# Fitting a nanobody to the strands of a Klebsiella rhamnosidase

A surface built from β-strands poses a mixed chemical problem. Its greasy side chains lie beside charged and hydroxyl-bearing ones, so a binder must cover the former without stranding the latter, while also accommodating any exposed backbone. Here such a surface belongs to a Klebsiella protein of the alpha-L-rhamnosidase family, possibly a single domain of it, and the binder is a 116-residue nanobody.

Target: MLSINYQTENIIVDHLPIMVCWSTNYPQKSFSIKVYKGAELVSLIAREGNNTIVTLDAISLQSFTSYTIEVLTHGDNGENNVFKNSFYDQ

Starting nanobody: EVKLVESGGGLVQPGGSLRLSCAASGSTSSLAFMGWYRQTPGKQRDLVADIQPFGGTSYGDSVKGRFTISRDNTKNTVYLQMNSLKPEDTAVYYCYGLTEELIKYWGQGTQVTVSS

Computed backbone of the complex, before any changes:
């Protein structure tokens, strides 16, 4: 499970699916998730709702490769946060 | 298919403002993000700002607090309000759209020049 709010080095994943989780300090209206390999965007999810756990199962990961994940959360009162983390697919 | 048309570029003095517009047409309901990249000669395109359909936004570090992206969903148009412009903001600004299938659409670009 990847927790995005707290940056943790050396996160290693073995197989899909990957559970991604976060928390907000406001009522969430929507979120998006971007996954990058270097500068290349390899996965994108954008949904309305208050979900704070999402499963990544529709992306192709390469072994021995580092990825960056960004979670954007948006609230009803215009709150807007971007959280970033990295993971390595073994 | 999506077509993106930019407008609003031009020459402006340092400290000035410009507003860019990007109108999207075609299969626009498939777009997850719309926004702006910029590019100087010999360099890669850099993210300036983007906006998702539900109002979430992100900005490049060099433009935070000076640029504001907004979207009019009824017109499928995104705007970039650029304030406190600096010579370093001189670039070709490209509108882009991005689907959940990771299909990218680019406009032709509009030149922004910040010079005295």
């Amino acid at each position: 499970m990847l927790s995005i709010n707290y940056q943790t080095e050396n996160i290693i994943v073995d197989h899909l699916p990957i559970m991604v989780c976060w928390s907000t300090n406001y009522p969430q209206k929507s979120f998006s998730i971007k996954v990058y390999k270097g500068a290349e965007l390899v996965s994108l999810i954008a949904r309305e709702g208050n979900n704070t756990i999402v499963t990544l199962d529709a992306i192709s990961l390469q072994s021995f490769t580092s990825y960056t994940i960004e979670v954007l959360t948006h609230g009803d009162n215009g709150e807007n946060n971007v959280f970033k983390n990295s993971f390595y697919d073994q | 298919e999506v077509k993106l048309v930019e407008s609003g570029g031009g020459l402006v003095q340092p400290g000035g403002s410009l507003r860019l517009s990007c109108a999207a047409s075609g299969s626009t309901s498939s777009l997850a993000f719309m926004g702006w990249y910029r590019q100087t000669p010999g360099k890669q395109r850099d993210l300036v700002a983007d906006i998702q359909p539900f109002g979430g936004t992100s900005y490049g570090d060099s433009v935070k607090g000076r640029f504001t992206i907004s979207r009019d969903n009824t017109k499928n148009t995104v705007y970039l309000q650029m304030n406190s412009l600096k010579p370093e903001d001189t670039a070709v600004y490209y509108c882009y759209g991005l689907t959940e299938e990771l299909i990218k659409y680019w406009g032709q670009g509009t030149q922004v020049t910040v010079s005295s």

All structures and outcomes here are computed, and none has been tested in the laboratory. Numbering runs sequentially along each chain, without an antibody scheme.

Initially, the binder's CDR1 rests Phe33 on target Ser32, Lys34 and Leu44. In CDR2, Asp50 forms a salt bridge with target Lys34, and Phe54 lies against target Ser30, Arg47 and Glu48. CDR3 covers target residues 41 to 44 with two leucines. Each variant is made from and compared with the reference, the best design so far, and all mutations are in the binder.

## Gly55→Tyr/Lys104→Met

Computed binding falls sharply with this pair. In the reference, CDR2's Gly55 only grazes target His74 and Asn80, and CDR3's Lys104 has no lasting partner. The variant cannot be placed reliably, and this comparison alone cannot say which mutation is responsible.

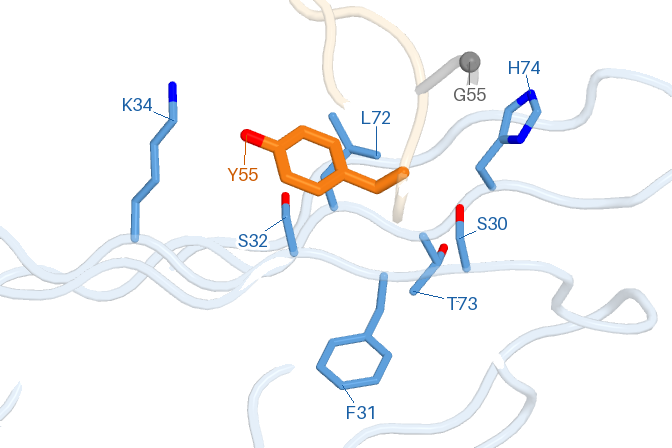
Gly55→Tyr laid onto the reference pose near target His74 and Leu72, with the old side chain gray, the new one orange and target residues blue. The close-ups each come from a single predicted structure, whose polar contacts are dashed; the text follows the consensus of the predictions, so the two can differ.

## Gln52→Tyr

Tyrosine at this CDR2 position lowers computed binding. Gln52 hydrogen-bonds to target Ser30 and Ser32, whereas the variant has no dependable pose. A large, rigid ring may be unable to present its hydroxyl where these short serines need a partner.

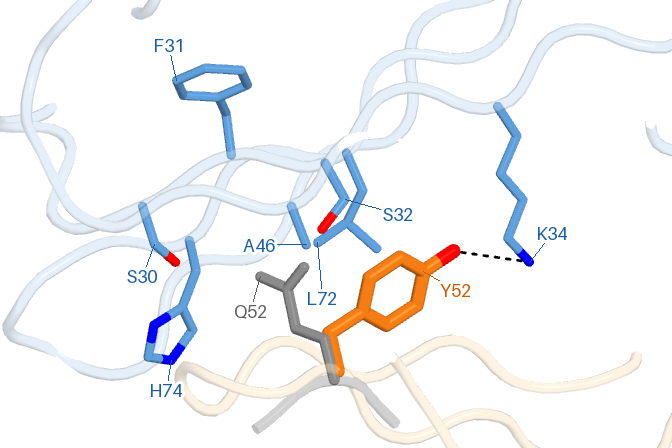
Gln52→Tyr beside target Ser30, Phe31 and Ser32.

## Gly56→Lys

Computed binding drops steeply, and the docking becomes uncertain. Gly56, in CDR2, skims target Leu72, His74 and Asn80. Such light contact could mean spare room, but this result suggests a close approach or a loop shape that depends on glycine.

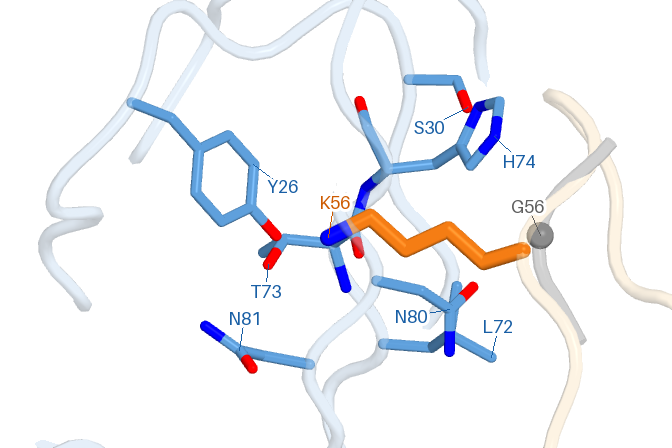
Gly56→Lys laid onto the reference pose near target Leu72, His74 and Asn80.

## Gly55→Tyr

On its own, this mutation sends computed binding far down, again without a trustworthy pose. It is therefore sufficient to account for the loss seen alongside Lys104→Met. Glycine permits backbone angles that tyrosine resists, and the CDR2 turn beside target His74 may need them.

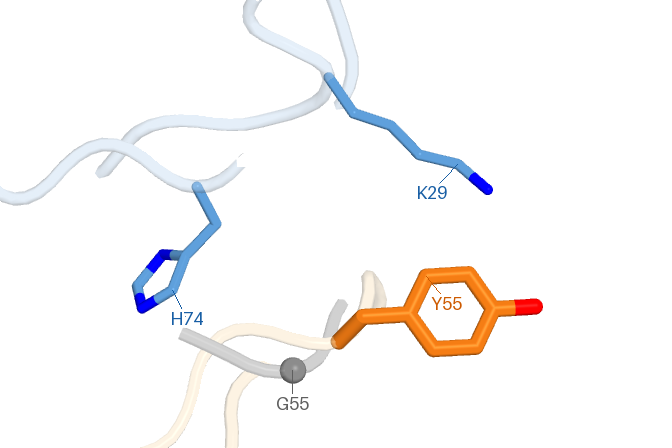
Gly55→Tyr with target Lys29 and His74.

## Gly56→Ala

Even alanine causes a large fall in computed binding and leaves the pose unresolved. A methyl group carries no charge and little bulk, so lysine's length and charge are not needed to do the damage. The position appears to want no side chain at all.

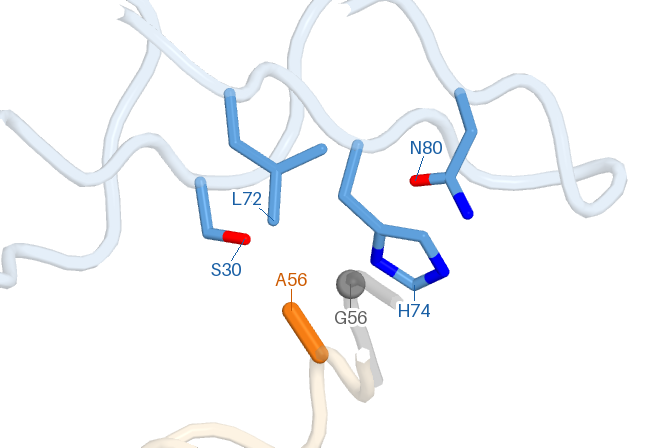
Gly56→Ala near target Leu72, His74 and Asn80.

## Leu98→Gly

Computed binding is about unchanged, and the mutation is not kept. CDR3's Leu98 lies against target Leu41 and Leu44, contacts that glycine gives up. Binder Phe33 meanwhile leaves target Ser32 and Lys34 and picks up Leu41, perhaps compensating on the hydrophobic patch.

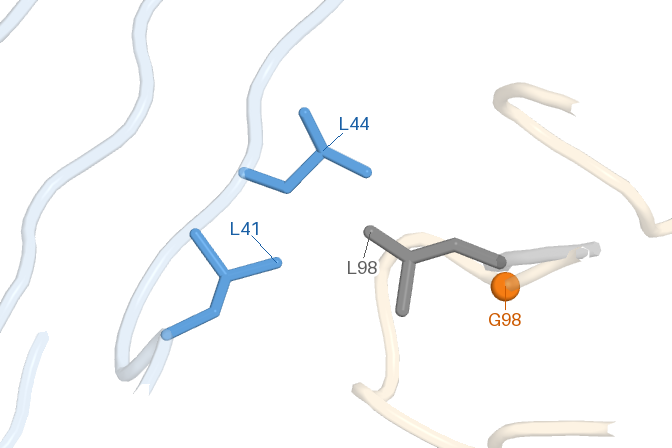
Leu98→Gly opposite target Leu41 and Leu44.

## Phe33→Ile

This exchange leaves computed binding roughly level, so the starting design remains the reference. Of the ring's three target partners, Ser32, Lys34 and Leu44, isoleucine retains only Leu44, and binder Gln52 loses its hydrogen bond to target Ser30. Aromaticity seems dispensable here.

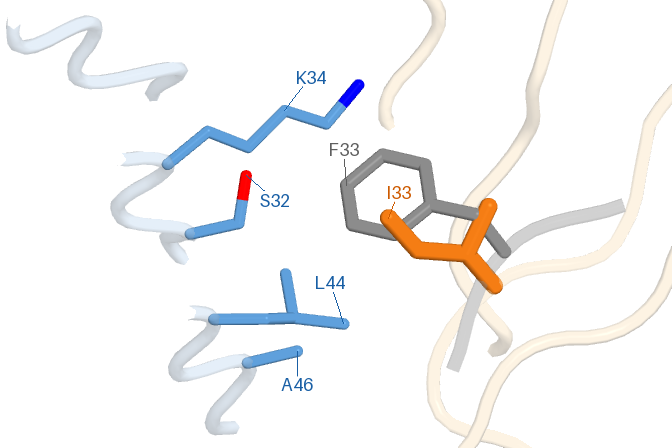
Phe33→Ile facing target Ser32, Lys34 and Leu44.

## Pro53→Ile/Leu98→Ala

Computed binding rises markedly, and this variant becomes the reference. Neither proline nor isoleucine at CDR2 position 53 touches the target consistently, and Ala98 merely brushes target Leu44. The gains lie elsewhere: binder Gln52 adds a hydrogen bond to the target's Phe31 backbone and nestles against Ser32, while binder Phe54 reaches target Ala46.

Removing proline's backbone constraint may let CDR2 settle, and trimming Leu98 may allow a closer approach. Neither mutation is tested alone, so the credit belongs to the pair.

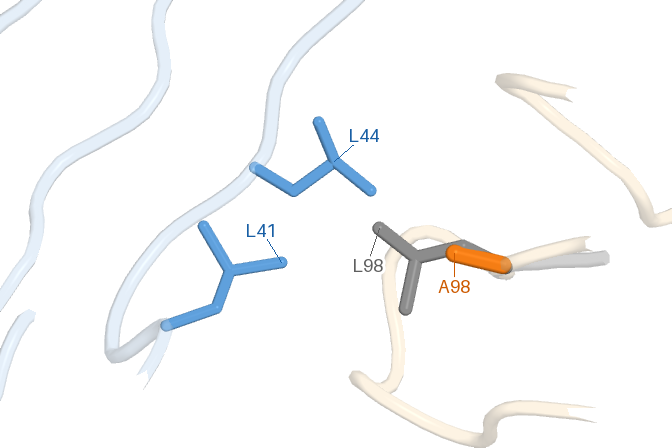
Leu98→Ala opposite target Leu41 and Leu44.

## Phe33→Gly

Deleting this side chain brings computed binding down. Its contacts with target Ser32, Lys34 and Leu44 vanish, and binder Gln52 trades its bond to the target's Phe31 backbone for contact with Leu72. Since isoleucine is tolerated, position 33 probably needs some hydrophobic volume.

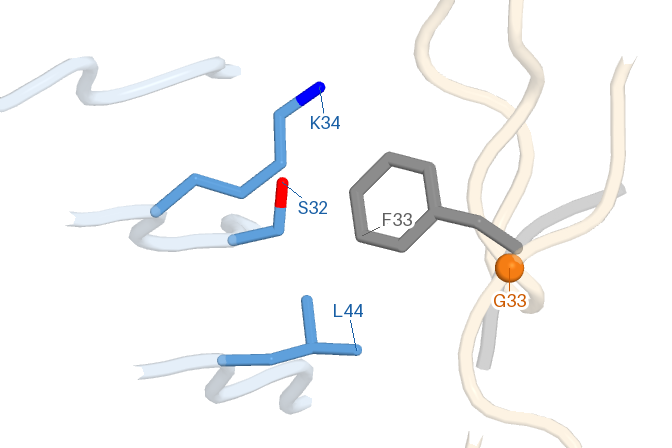
Phe33→Gly facing target Ser32, Lys34 and Leu44.

## Glu100→Leu/Leu102→Met

Together these CDR3 mutations reduce computed binding. Glu100 lies along target Ile45, hydrogen-bonds to the Ala46 backbone and forms a salt bridge with Arg47. Leucine offers only nonpolar contact with target Leu44 and Ala46, and binder Phe54 loses Ala46. Met102 preserves the old contacts with target Leu41, Val42 and Ser43, making the missing carboxylate the likelier cause, though it is not isolated.

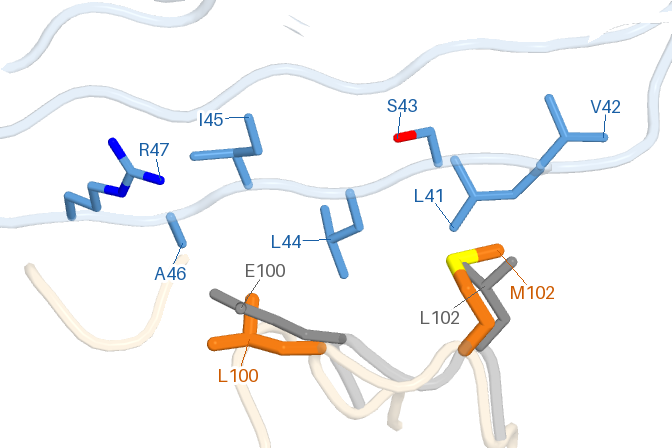
Glu100→Leu/Leu102→Met along the target stretch from Leu41 to Arg47.

## Tyr96→Ala

Computed binding hardly moves, and the reference stands. Tyr96, at the base of CDR3, makes only glancing contact with target Lys34, and alanine has no regular partner. Binder Gln52 also loses its bond to the target's Phe31 backbone, so neither interaction looks essential.

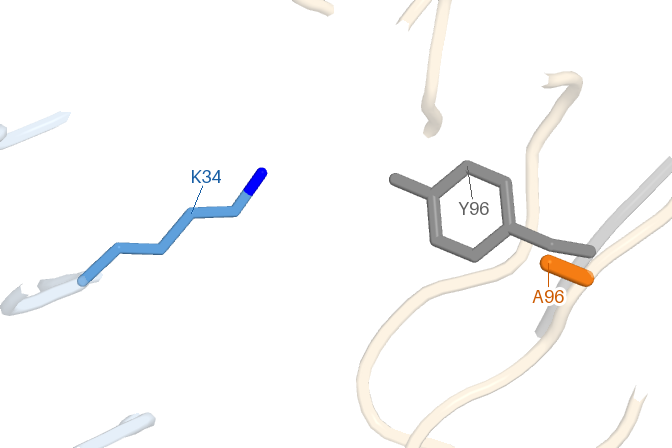
Tyr96→Ala with target Lys34.

## Gln52→Asp/Leu102→Gly

The pair makes no clear difference to computed binding and is set aside. Asp52 hydrogen-bonds to target Ser32 in place of glutamine's bonds to Ser30 and the Phe31 backbone. Gly102 gives up leucine's hold on target Leu41, Val42 and Ser43, only skimming Leu41 and Leu44. Both mutations could be harmless, or their effects could cancel.

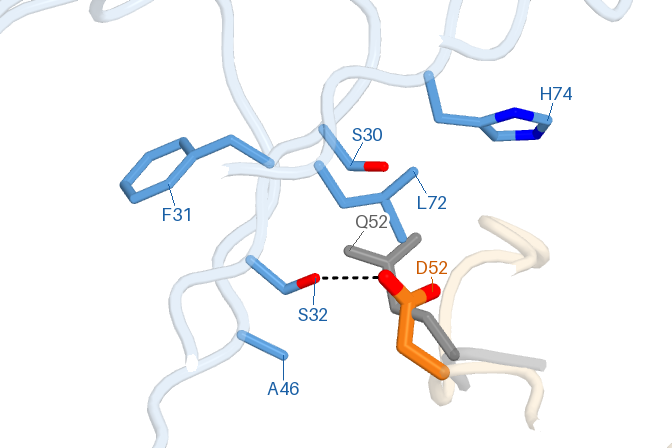
Gln52→Asp beside target Ser30, Phe31 and Ser32.

## Gln52→Asp

With Leu102 intact, aspartate raises computed binding and is carried forward. It again replaces glutamine's broader network with a hydrogen bond to target Ser32. A short carboxylate may be a stronger, less mobile acceptor, and the positive charge of nearby target Lys34 could favor it. Comparison with the preceding variant implies that Leu102→Gly cancels this gain, so that leucine's packing probably matters.

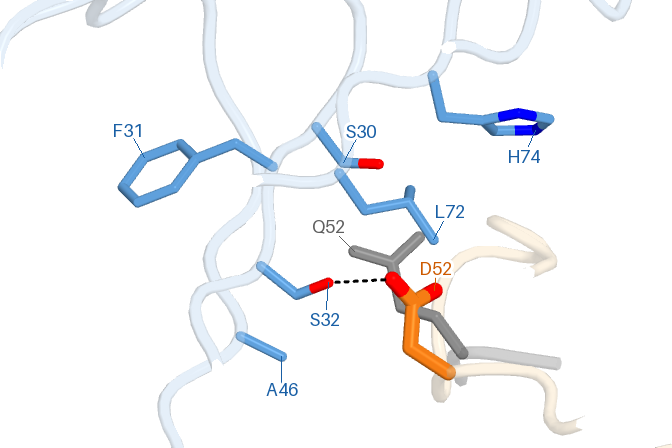
Gln52→Asp with target Ser30, Ser32 and Leu72.

## Gly56→Ile

Against the new reference, isoleucine cuts computed binding severely, and no convincing pose emerges. Target Leu72 might seem an inviting hydrophobic partner, but a branched side chain probably meets the same limit on space or backbone geometry as alanine and lysine.

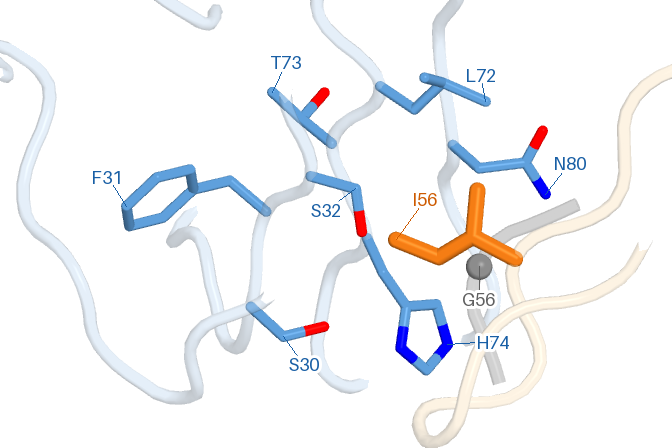
Gly56→Ile near target Leu72, His74 and Asn80.

## Gly56→Ser/Lys104→Asp

A large drop in computed binding follows these mutations. Ser56 does press against target Leu72, but binder Phe33 now also meets Leu72 and binder Asp52 meets target Ala46, suggesting a displaced interface. In this reference Lys104 touches target Leu41 and hydrogen-bonds to its backbone, and aspartate does neither. Other replacements of Gly56 make serine a strong suspect, though both mutations may contribute.

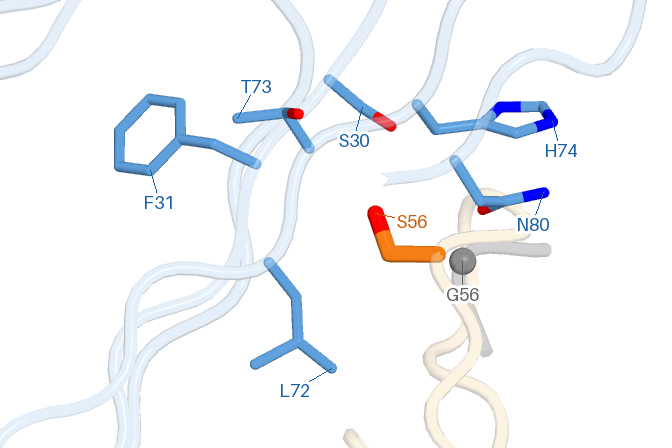
Gly56→Ser near target Leu72, His74 and Asn80.

## Glu101→Ser/Ile103→Thr

Computed binding stays essentially where it is, and neither mutation is adopted. These CDR3 positions make no persistent target contact before or after. They alternate with the contacting residues 100, 102 and 104, and probably point away from the interface.

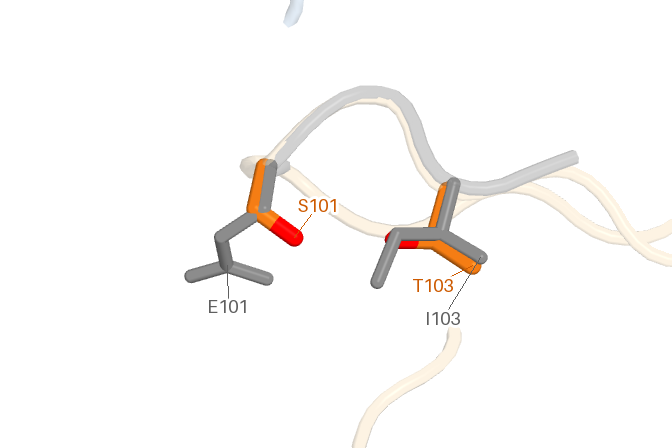
Glu101→Ser/Ile103→Thr, with no target residue close enough to be drawn.

## Thr57→Lys

Lysine here has little effect on computed binding, so threonine stays. Thr57, in CDR2, hydrogen-bonds to target Asn80 through both backbone and side chain. Lysine keeps only the backbone bond, which suggests that the hydroxyl contributes little.

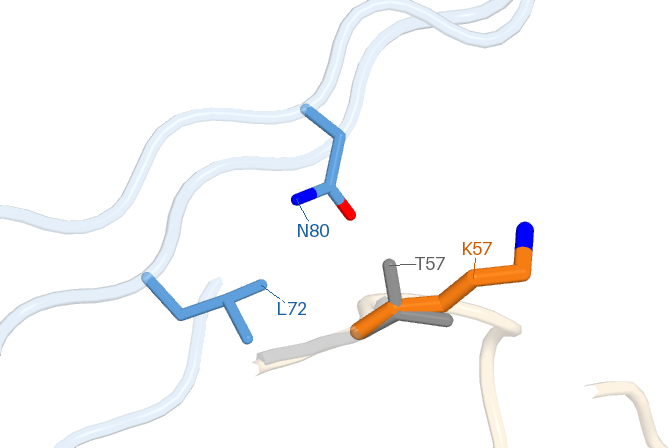
Thr57→Lys near target Leu72 and Asn80.

## Phe33→Ile

In this background computed binding goes up, and the variant becomes the reference. Isoleucine gives up target Ser32, keeps Lys34 and Leu44, and adds Leu41. The binder's framework also engages: Tyr37 rests on target Ala39 and hydrogen-bonds to its backbone, and Leu47 meets target Tyr36. Binder Thr57 loses both bonds to target Asn80.

The same mutation is neutral in the starting design. The intervening changes at 52, 53 and 98 may let the smaller side chain reach across both target leucines and draw the framework in.

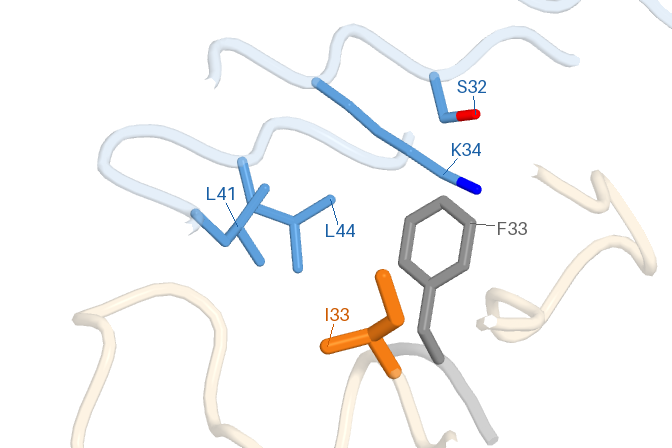
Phe33→Ile with target Ser32, Lys34, Leu41 and Leu44.

## The resulting design

The best design carries Phe33→Ile/Gln52→Asp/Pro53→Ile/Leu98→Ala. Its computed binding is far above that of the start, and its interface is predicted with confidence.

Final nanobody: EVKLVESGGGLVQPGGSLRLSCAASGSTSSLAIMGWYRQTPGKQRDLVADIDIFGGTSYGDSVKGRFTISRDNTKNTVYLQMNSLKPEDTAVYYCYGATEELIKYWGQGTQVTVSS

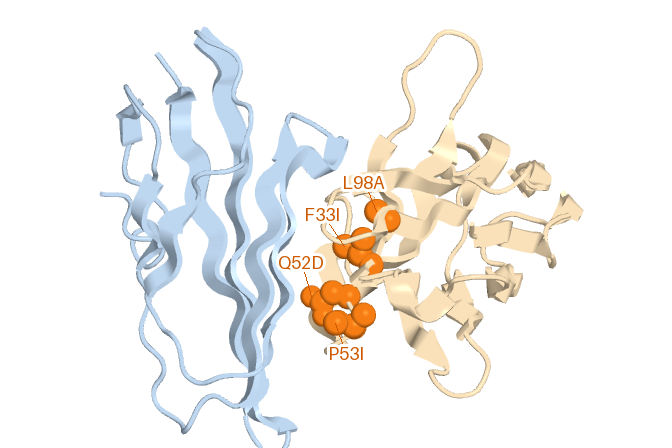
The whole final complex, with the target pale blue, the binder pale orange and side chains that differ from the start as orange spheres.

## What this target wants from a binder

The predictions favor polar partners around target Lys34. In the final model, binder Asp50 and Asp52 both form salt bridges with it, while Ser58 and the Gly56 backbone add hydrogen bonds. Asp52 also bonds to target Ser32, and it outperforms glutamine, which in turn outperforms tyrosine.

Target Leu41 and Leu44 appear to want moderate hydrophobic cover, supplied by binder Ile33, with Leu102 continuing along target residues 41 to 43. Alanine at 98 is favored together with isoleucine at 53, which ends up against target Ala46 beside binder Phe54. Along the same stretch, binder Glu100 and Lys104 pair with target Arg47 and Glu40 and bond to the target backbone, although neither is tested alone. Framework Tyr37 and Leu47 extend the interface to target Ala39 and Tyr36.

Above all, the predictions favor keeping the binder's glycines: every replacement tried at 56, like tyrosine at 55, comes with a large computed loss. They also argue against stripping the side chain from 33 or 102 and, less certainly, against removing the acid at 100. Binder positions 57, 96, 101 and 103 tolerate the substitutions tried, but gain nothing from them.